# Side-chain requirements for a minibinder against a bacterial cupin

The binder covers a surface of β-strands and neighbouring loops on a bacterial cupin type-2 domain-containing protein. The strands present aliphatic side chains alongside basic ones, while the loops offer backbone groups and a mixture of polar and nonpolar side chains. The binder itself is a helical miniprotein of 72 residues. Every structure and outcome described here comes from computation, and none from experiment.

Target sequence: MIGVVMETIELNALKKYSKEHPVKQLLHDSEHLRMALLCLEAGQEIVSHVAPSTVMMQVLEGEGEFTVGQEKKRGSEGSIFHCEPNVPHGIRALTRLSVLAVVAPRPE

Starting binder sequence: GEEEEIERILERIRRIVNSPNFYELLREAAEEAGGDLRAFARAALEQAEAMDFERPRKARELEEVVEEILSQ

Computed backbone of the complex, before any changes:
């Protein structure tokens, strides 16, 4: 029987911010899903874009303005935004912001 | 002119990403650039960067197109 290996990710050890651009750190990458930690200083943005898979974004710390389709809403710690395939989505940090992002299945 | 160049670039990018919604986002960026090729190129780079987590290969393809333009 092939055992399942538990993977533990310690996000506090990975949080890293840049004054020049959002920092994106790959946490997991398989055909089933890709997972990243996104760290933005206040005012930084990941502009609205699309992916051909489901996207989930969870606020871990801070506040941001999230775009999903034509809607914009504020998110704070604990907020989850999900986005159907090919629906535009984006993030603008209102404070220093960290976000767990997942895309499933892996688009490429 | 630059507007015609932007239209050619939009068509090239449309084939790379193959998404109507993405094409509409880029068309909006082209309108905001007001026919300024370098302003459009910067907006397209922001799009490539935005998608690089989800679609790293497509992001790189888009970056290459834009870098060709900016190297002129």
């Amino acid at each position: 029987m092939i055992g399942v290996v538990m993977e533990t990710i310690e996000l506090n050890a990975l949080k890293k911010y840049s004054k020049e651009h959002p920092v994106k750190q790959l946490l997991h990458d398989s055909e089933h899903l890709r997972m990243a930690l996104l760290c933005l200083e206040a005012g930084q943005e990941i502009v609205s874009h699309v992916a051909p898979s489901t996207v989930m974004m969870q606020v871990l710390e801070g506040e941001g303005e999230f775009t999903v389709g034509q809607e914009k809403k504020r998110g704070s710690e604990g907020s989850i935004f999900h986005c159907e395939p090919n629906v535009p989505h984006g993030i603008r940090a209102l404070t220093r912001l960290s976000v767990l992002a997942v895309v499933a299945p892996r688009p490429e | 002119g630059e507007e015609e160049e932007i239209e050619r670039i939009l068509e090239r990018i449309r084939r790379i990403v193959n998404s109507p919604n993405f094409y509409e986002l880029l068309r909006e960026a082209a309108e905001e650039a007001g026919g300024d090729l370098r302003a459009f190129a910067r907006a397209a780079l922001e799009q490539a960067e935005a998608m690089d987590f989800e679609r790293p290969r497509k992001a790189r393809e888009l970056e290459e197109v834009v870098e060709e333009i900016l190297s002129q």

In the starting model, helix 2 of the binder lies against target S48, H49, V50 and N86. Helix 3 runs past target V47 and K24 and ends against the strands, and the following loop and the start of helix 4 meet the target's C-terminal residues. Each step mutates the current lead, the best design up to that point, and is judged against it.

(1) E49→Y + P56→K is predicted to be strongly deleterious. In the current lead, binder E49 hydrogen-bonds through its backbone to target K24, and binder P56 rests against target R34 and E108. The variant cannot be placed reliably on the target, so its contacts are unknown. Removing an acid and adding a lysine near basic target residues may be unfavourable, but the two effects cannot be separated.

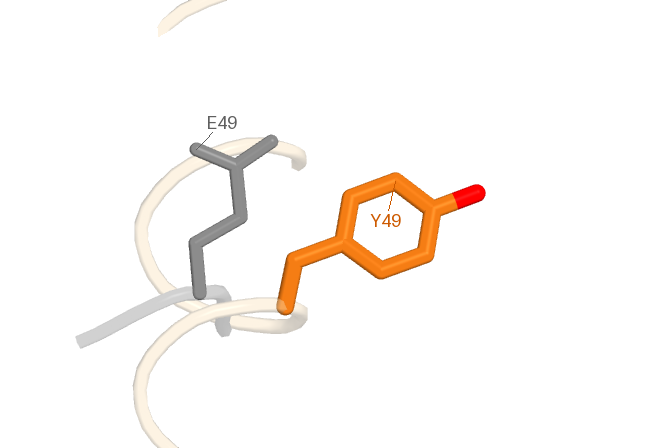
E49→Y, with the variant overlaid on the earlier pose, the old side chain in gray and the new in orange; target residues, blue in the close-ups, are too distant to be drawn here. In every panel, a dashed line is a polar contact in that particular model; some don't hold up in repeat predictions, and the text doesn't count them.

(2) With D52→G + K58→R, the modelled interface deteriorates sharply. Binder D52 forms a salt bridge with target K24, and the backbone of binder K58 hydrogen-bonds to target E108. No dependable binding mode emerges for the variant. Glycine removes the carboxylate and tends to weaken helices, which makes it a likelier cause than the conservative arginine, although neither is tested alone.

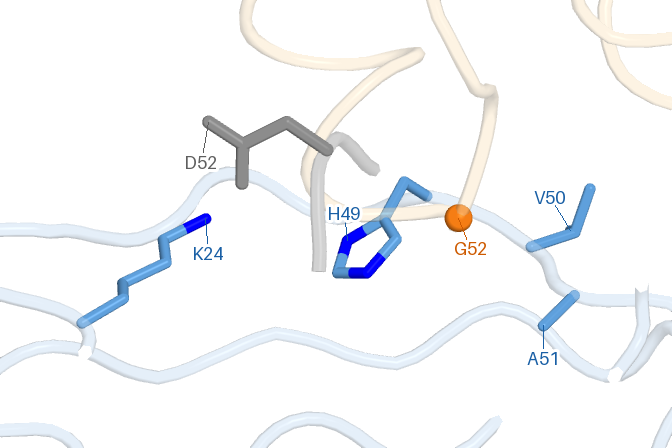
D52→G, superimposed on the earlier pose, with target K24, H49, V50 and A51.

(3) S19→V + P56→R is predicted to destabilize the complex severely. Binder S19, in a loop, only grazes target V50 and N86, whereas binder P56 contacts target R34 and E108. The variant's position on the target is uncertain. As in step 1, a cation replaces proline beside target R34, which suggests repulsion or a disturbed start to helix 4, but the valine may also contribute.

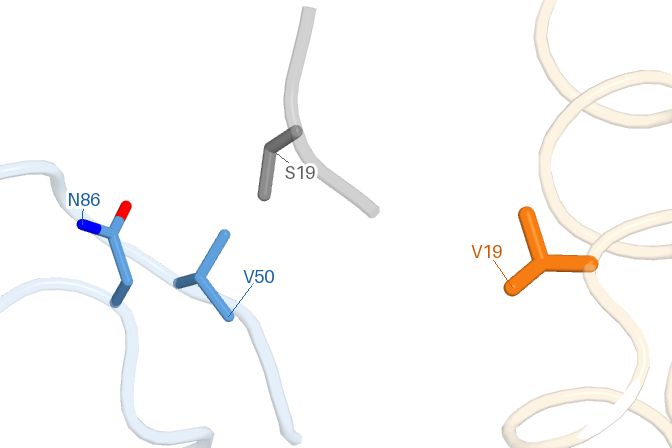
S19→V, overlaid on the earlier pose, beside target V50 and N86.

(4) A50→I + P56→S is also predicted to be highly deleterious. Binder A50 in helix 3 sits against target V47 and H49, close enough for its backbone to hydrogen-bond to target K24 and H49. A branched isoleucine may obstruct this approach, and serine removes the proline ring from beside target R34 and E108. The variant yields no reliable complex against which to check either idea.

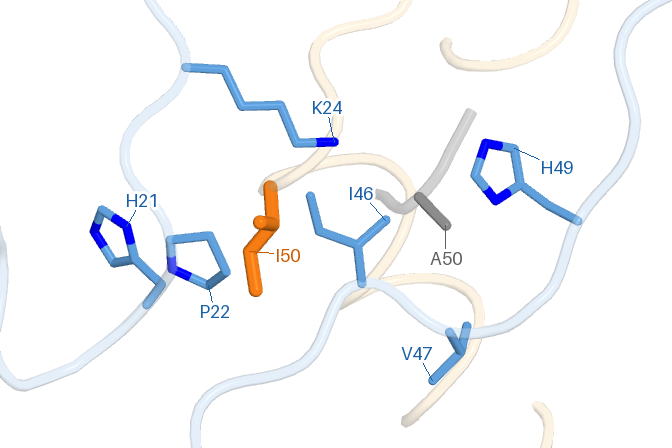
A50→I, placed on the earlier pose, among target K24, I46, V47 and H49.

(5) E54→V is predicted to destabilize the complex. At the end of binder helix 3, valine retains the backbone hydrogen bond to target R34 and the packing against target A51 and V103, but loses the glutamate's hydrogen bonds to target H49 and H89. A new contact between binder A50 and target I46, and a salt bridge between binder R55 and target E108, do not compensate. The histidine pair appears to need a polar partner.

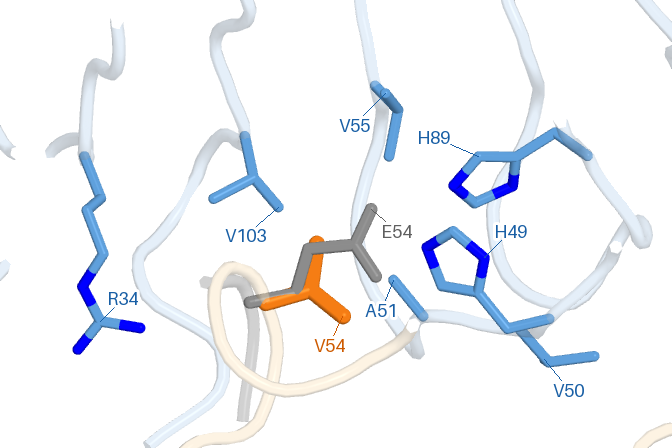
E54→V with target R34, H49, A51, H89 and V103.

(6) Q47→R + F53→Y is predicted to be beneficial. Binder R47 in helix 3 keeps the hydrogen bond to the backbone of target S48, and its longer chain also lies against target V47. Binder F53 contacts target R34, M35, A36, A101 and V103. The tyrosine keeps A36 and A101, exchanges the others for target K24, L38 and H49, and hydrogen-bonds to that histidine. The gain comes despite lost contacts between helix 4 and target E108, and may reflect either mutation or both. Both are carried forward in the current lead.

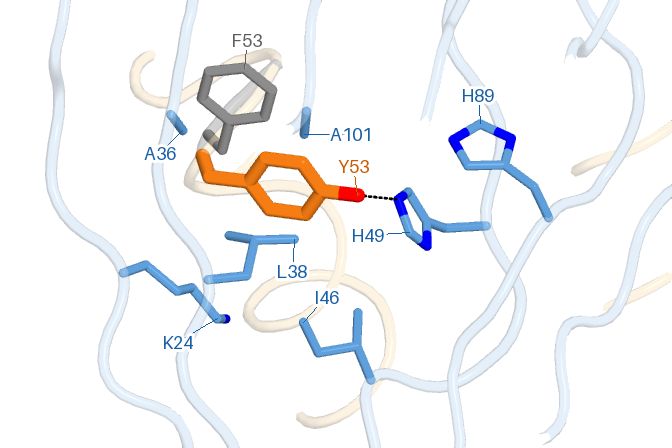
F53→Y with target K24, A36, L38, H49 and A101.

(7) The modelled interface deteriorates greatly with E54→L, and the variant has no trustworthy placement. In the current lead, binder E54 still hydrogen-bonds to target H49 and H89. Leucine is of broadly similar size but cannot make these bonds, supporting the inference from step 5 that nonpolar packing is insufficient here.

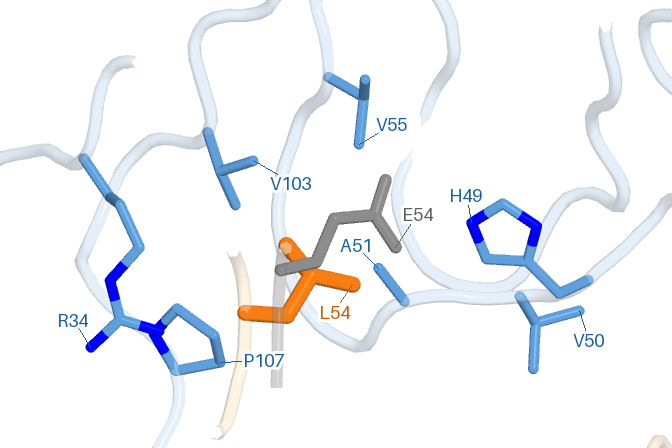
E54→L near target R34, H49, A51, V55 and V103.

(8) E54→Y is predicted to be strongly deleterious. The variant's contacts cannot be assigned with confidence. Tyrosine can form hydrogen bonds, but its bulky, neutral ring probably cannot present a hydroxyl where the binder's carboxylate meets target H49 and H89.

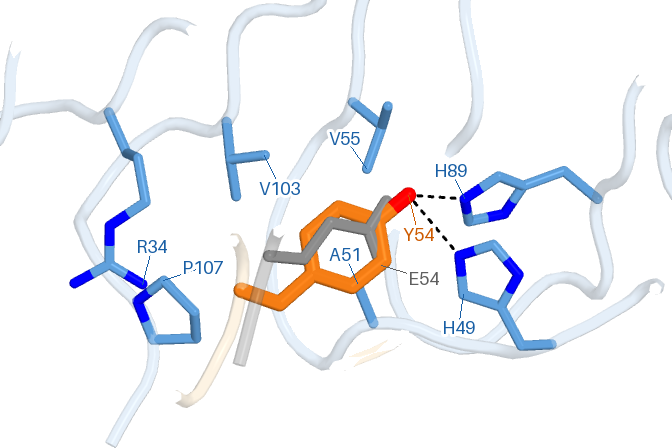
E54→Y near target R34, H49, H89 and V103.

(9) A50→K + E54→H is predicted to destabilize the complex greatly, and no binding geometry is well supported. In the current lead, binder A50 fits against target I46, V47 and H49, where lysine may be too long. Histidine at binder position 54 is polar but lacks the shape and charge that glutamate offers the target histidines. Either change could account for the result.

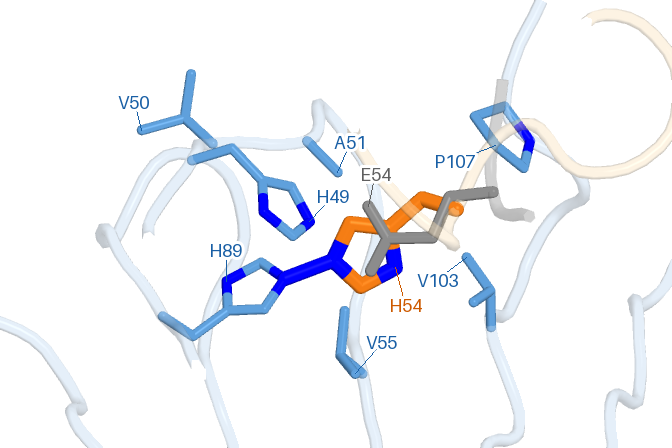
E54→H with target H49, A51, V55, H89 and V103.

(10) With E46→R + K58→Y, the modelled interface deteriorates markedly. Binder R46 keeps the contact with target V47 and adds a salt bridge to target E45, while binder Y58, like the lysine, hardly reaches target E108. Binder P56 and R57 regain contacts with that glutamate, but binder R55 loses its salt bridge to it and binder F22 leaves target H49. These mixed changes do not explain so large a decline, and they show that a new salt bridge need not mean a better design.

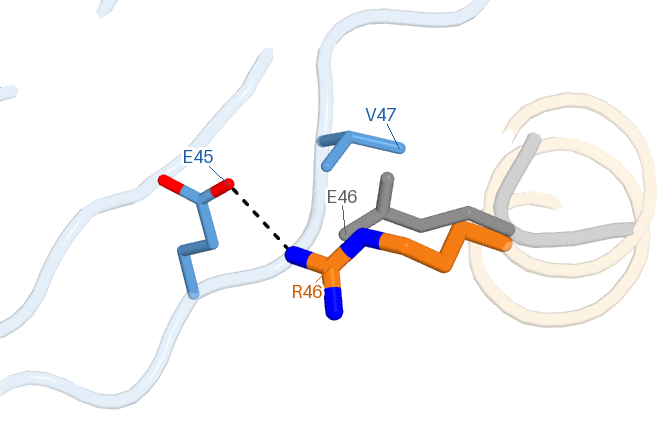
E46→R beside target E45 and V47.

(11) S19→T is predicted to be deleterious. The added methyl group turns a marginal contact into packing against target V50 and P52, and binder P20 and K58 gain contacts with target N86 and E108, respectively. However, binder F22 again loses target H49. One interpretation is that extra bulk in the loop shifts helix 2 away from a more valuable interaction.

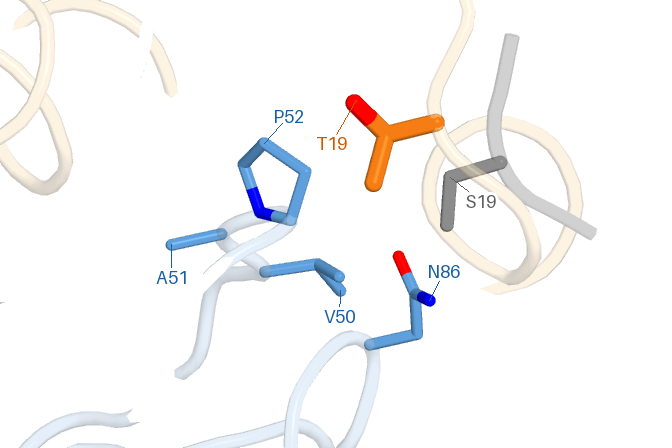
S19→T with target V50, A51, P52 and N86.

(12) A50→Y is predicted to destabilize the complex severely. The binder's alanine lies against target I46, V47 and H49 and makes a backbone hydrogen bond to the histidine, whereas the tyrosine variant finds no convincing fit. This single mutation implicates position 50 directly and suggests that helix 3 passes too close to the target to admit a large side chain.

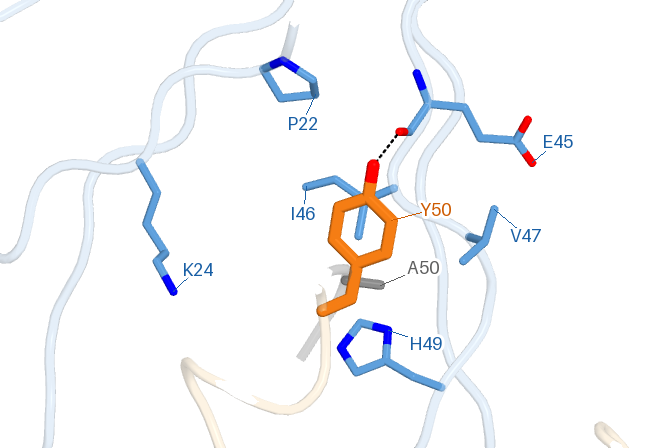
A50→Y among target K24, I46, V47 and H49.

(13) N21→F + Y53→H is predicted to be highly deleterious, leaving the arrangement of the complex unresolved. Binder N21 in helix 2 hydrogen-bonds to the backbone of target N86 and touches target P88, and a phenylalanine side chain cannot supply that bond. Histidine at binder position 53 offers less hydrophobic surface than tyrosine to target A36, L38 and A101. Both losses are plausible, and their shares are unknown.

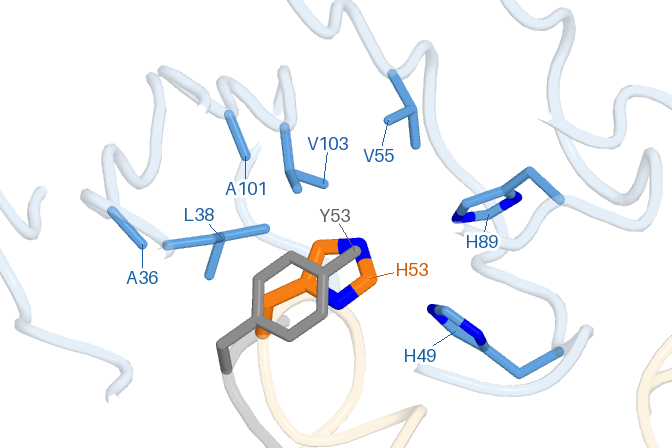
Y53→H, superimposed on the earlier pose, with target A36, L38, H49 and A101.

(14) The modelled interface improves with D52→E + R55→T. Binder E52 preserves the salt bridge to target K24, although it and binder Y53 no longer pack against that lysine. In the binder loop, T55 keeps the contacts with target P52, P107 and E108 but gives up the arginine's salt bridge. Binder P56 and R57 now lie against target E108, and R57 adds a backbone hydrogen bond to it. A smaller loop residue may let helix 4 settle closer, though neither mutation is isolated. Both join the current lead.

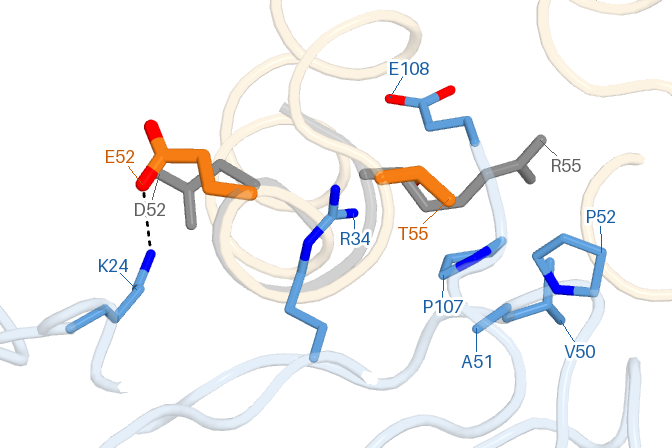
D52→E + R55→T with target K24, R34, P52, P107 and E108.

(15) F22→V + T55→D is predicted to be strongly deleterious. Binder F22 covers target H49 and V50, whereas valine only brushes V50. Binder N21 and L25 gain contacts with target V50, but N21 loses target P88, and both the L25 contact and the binder R47 hydrogen bond with target S48 disappear. Binder D55 retains target P52 and P107 but loses E108, perhaps through charge repulsion. Two parts of the interface change together, so neither mutation alone can be blamed.

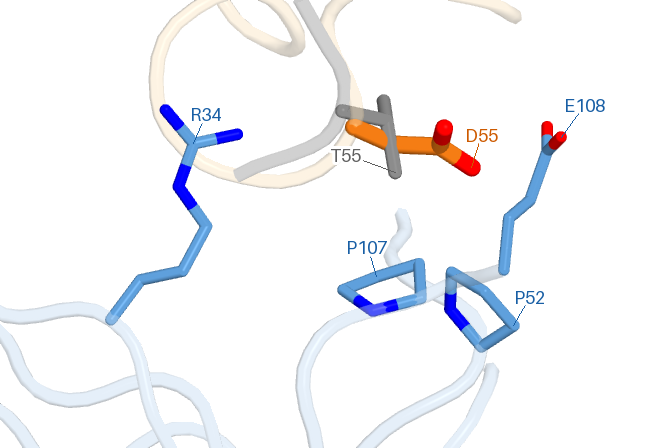
T55→D with target R34, P52, P107 and E108.

(16) With L25→M + A50→P, the modelled interface deteriorates sharply. Binder M25 touches the same target residues as leucine, namely S48, H49 and P88. Binder P50 still meets target V47 and H49 but lacks the backbone hydrogen bond to the latter. Binder F22 also loses that histidine, while binder E49 gains a salt bridge to target K24. Distortion of helix 3 by proline is a reasonable explanation, although a cost from the more flexible methionine is not excluded.

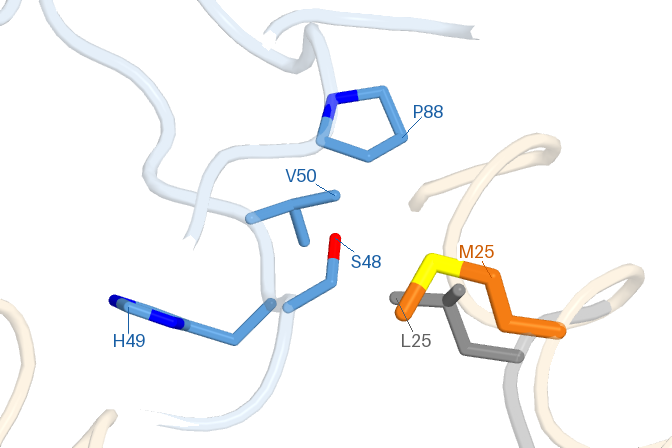
L25→M against target S48, H49, V50 and P88.

(17) Y53→W is predicted to stabilize the complex. In the current lead, binder Y53 contacts target A36, L38 and A101 and no longer hydrogen-bonds to target H49. Tryptophan keeps the two alanines, gives up L38 and reaches target R34, V102 and V103, while binder E52 gains packing against target K24. The broader indole probably covers this largely nonpolar strand surface more completely. The mutation is retained.

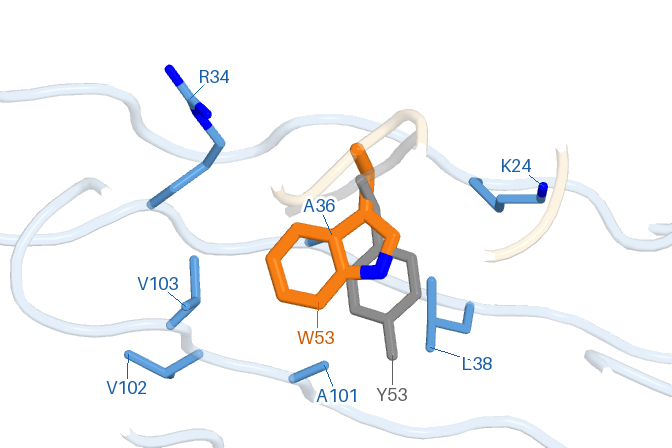
Y53→W with target R34, A36, L38, A101, V102 and V103.

The design from step 17 is the best overall. It differs from the start by Q47→R + D52→E + F53→W + R55→T, and it is predicted to form a much more favourable complex, with a confidently modelled interface.

Final binder sequence: GEEEEIERILERIRRIVNSPNFYELLREAAEEAGGDLRAFARAALERAEAMEWETPRKARELEEVVEEILSQ

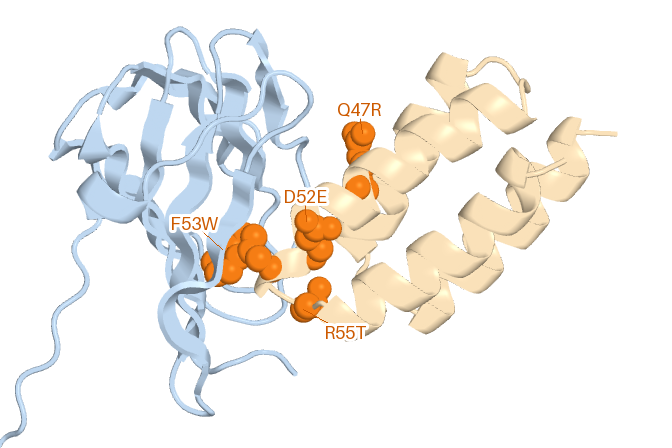
The whole final complex, with the target in pale blue, the binder in pale orange and the side chains that differ from the start as orange spheres.

The predictions favour an interface centred on the end of binder helix 3. Position 53 suits a large aromatic residue, with tryptophan the best of those tried, spread over target R34, A36 and A101 to V103. Binder position 54 favours glutamate directed at target H49 and H89, and position 52 an acid paired with target K24. Binder position 50 favours a small, helix-compatible alanine against target V47 and H49.

Around this core, the preferred models keep binder N21 bonded to the backbone of target N86, and hydrophobic F22 and L25 against the target loop bearing H49. They also carry binder R47 beside target V47 and S48, and binder T55 and P56 beside the target's C terminus, although the evidence for these positions, as for position 52, comes from paired mutations. The predictions argue against replacing binder E54, placing bulk at position 50 or putting a β-branched residue at position 19. More tentatively, they disfavour glycine or proline within helix 3, a small side chain at 22, an acid at 55 and the loss of proline at 56. Added peripheral contacts are not expected to make up for disturbing the interactions around target H49.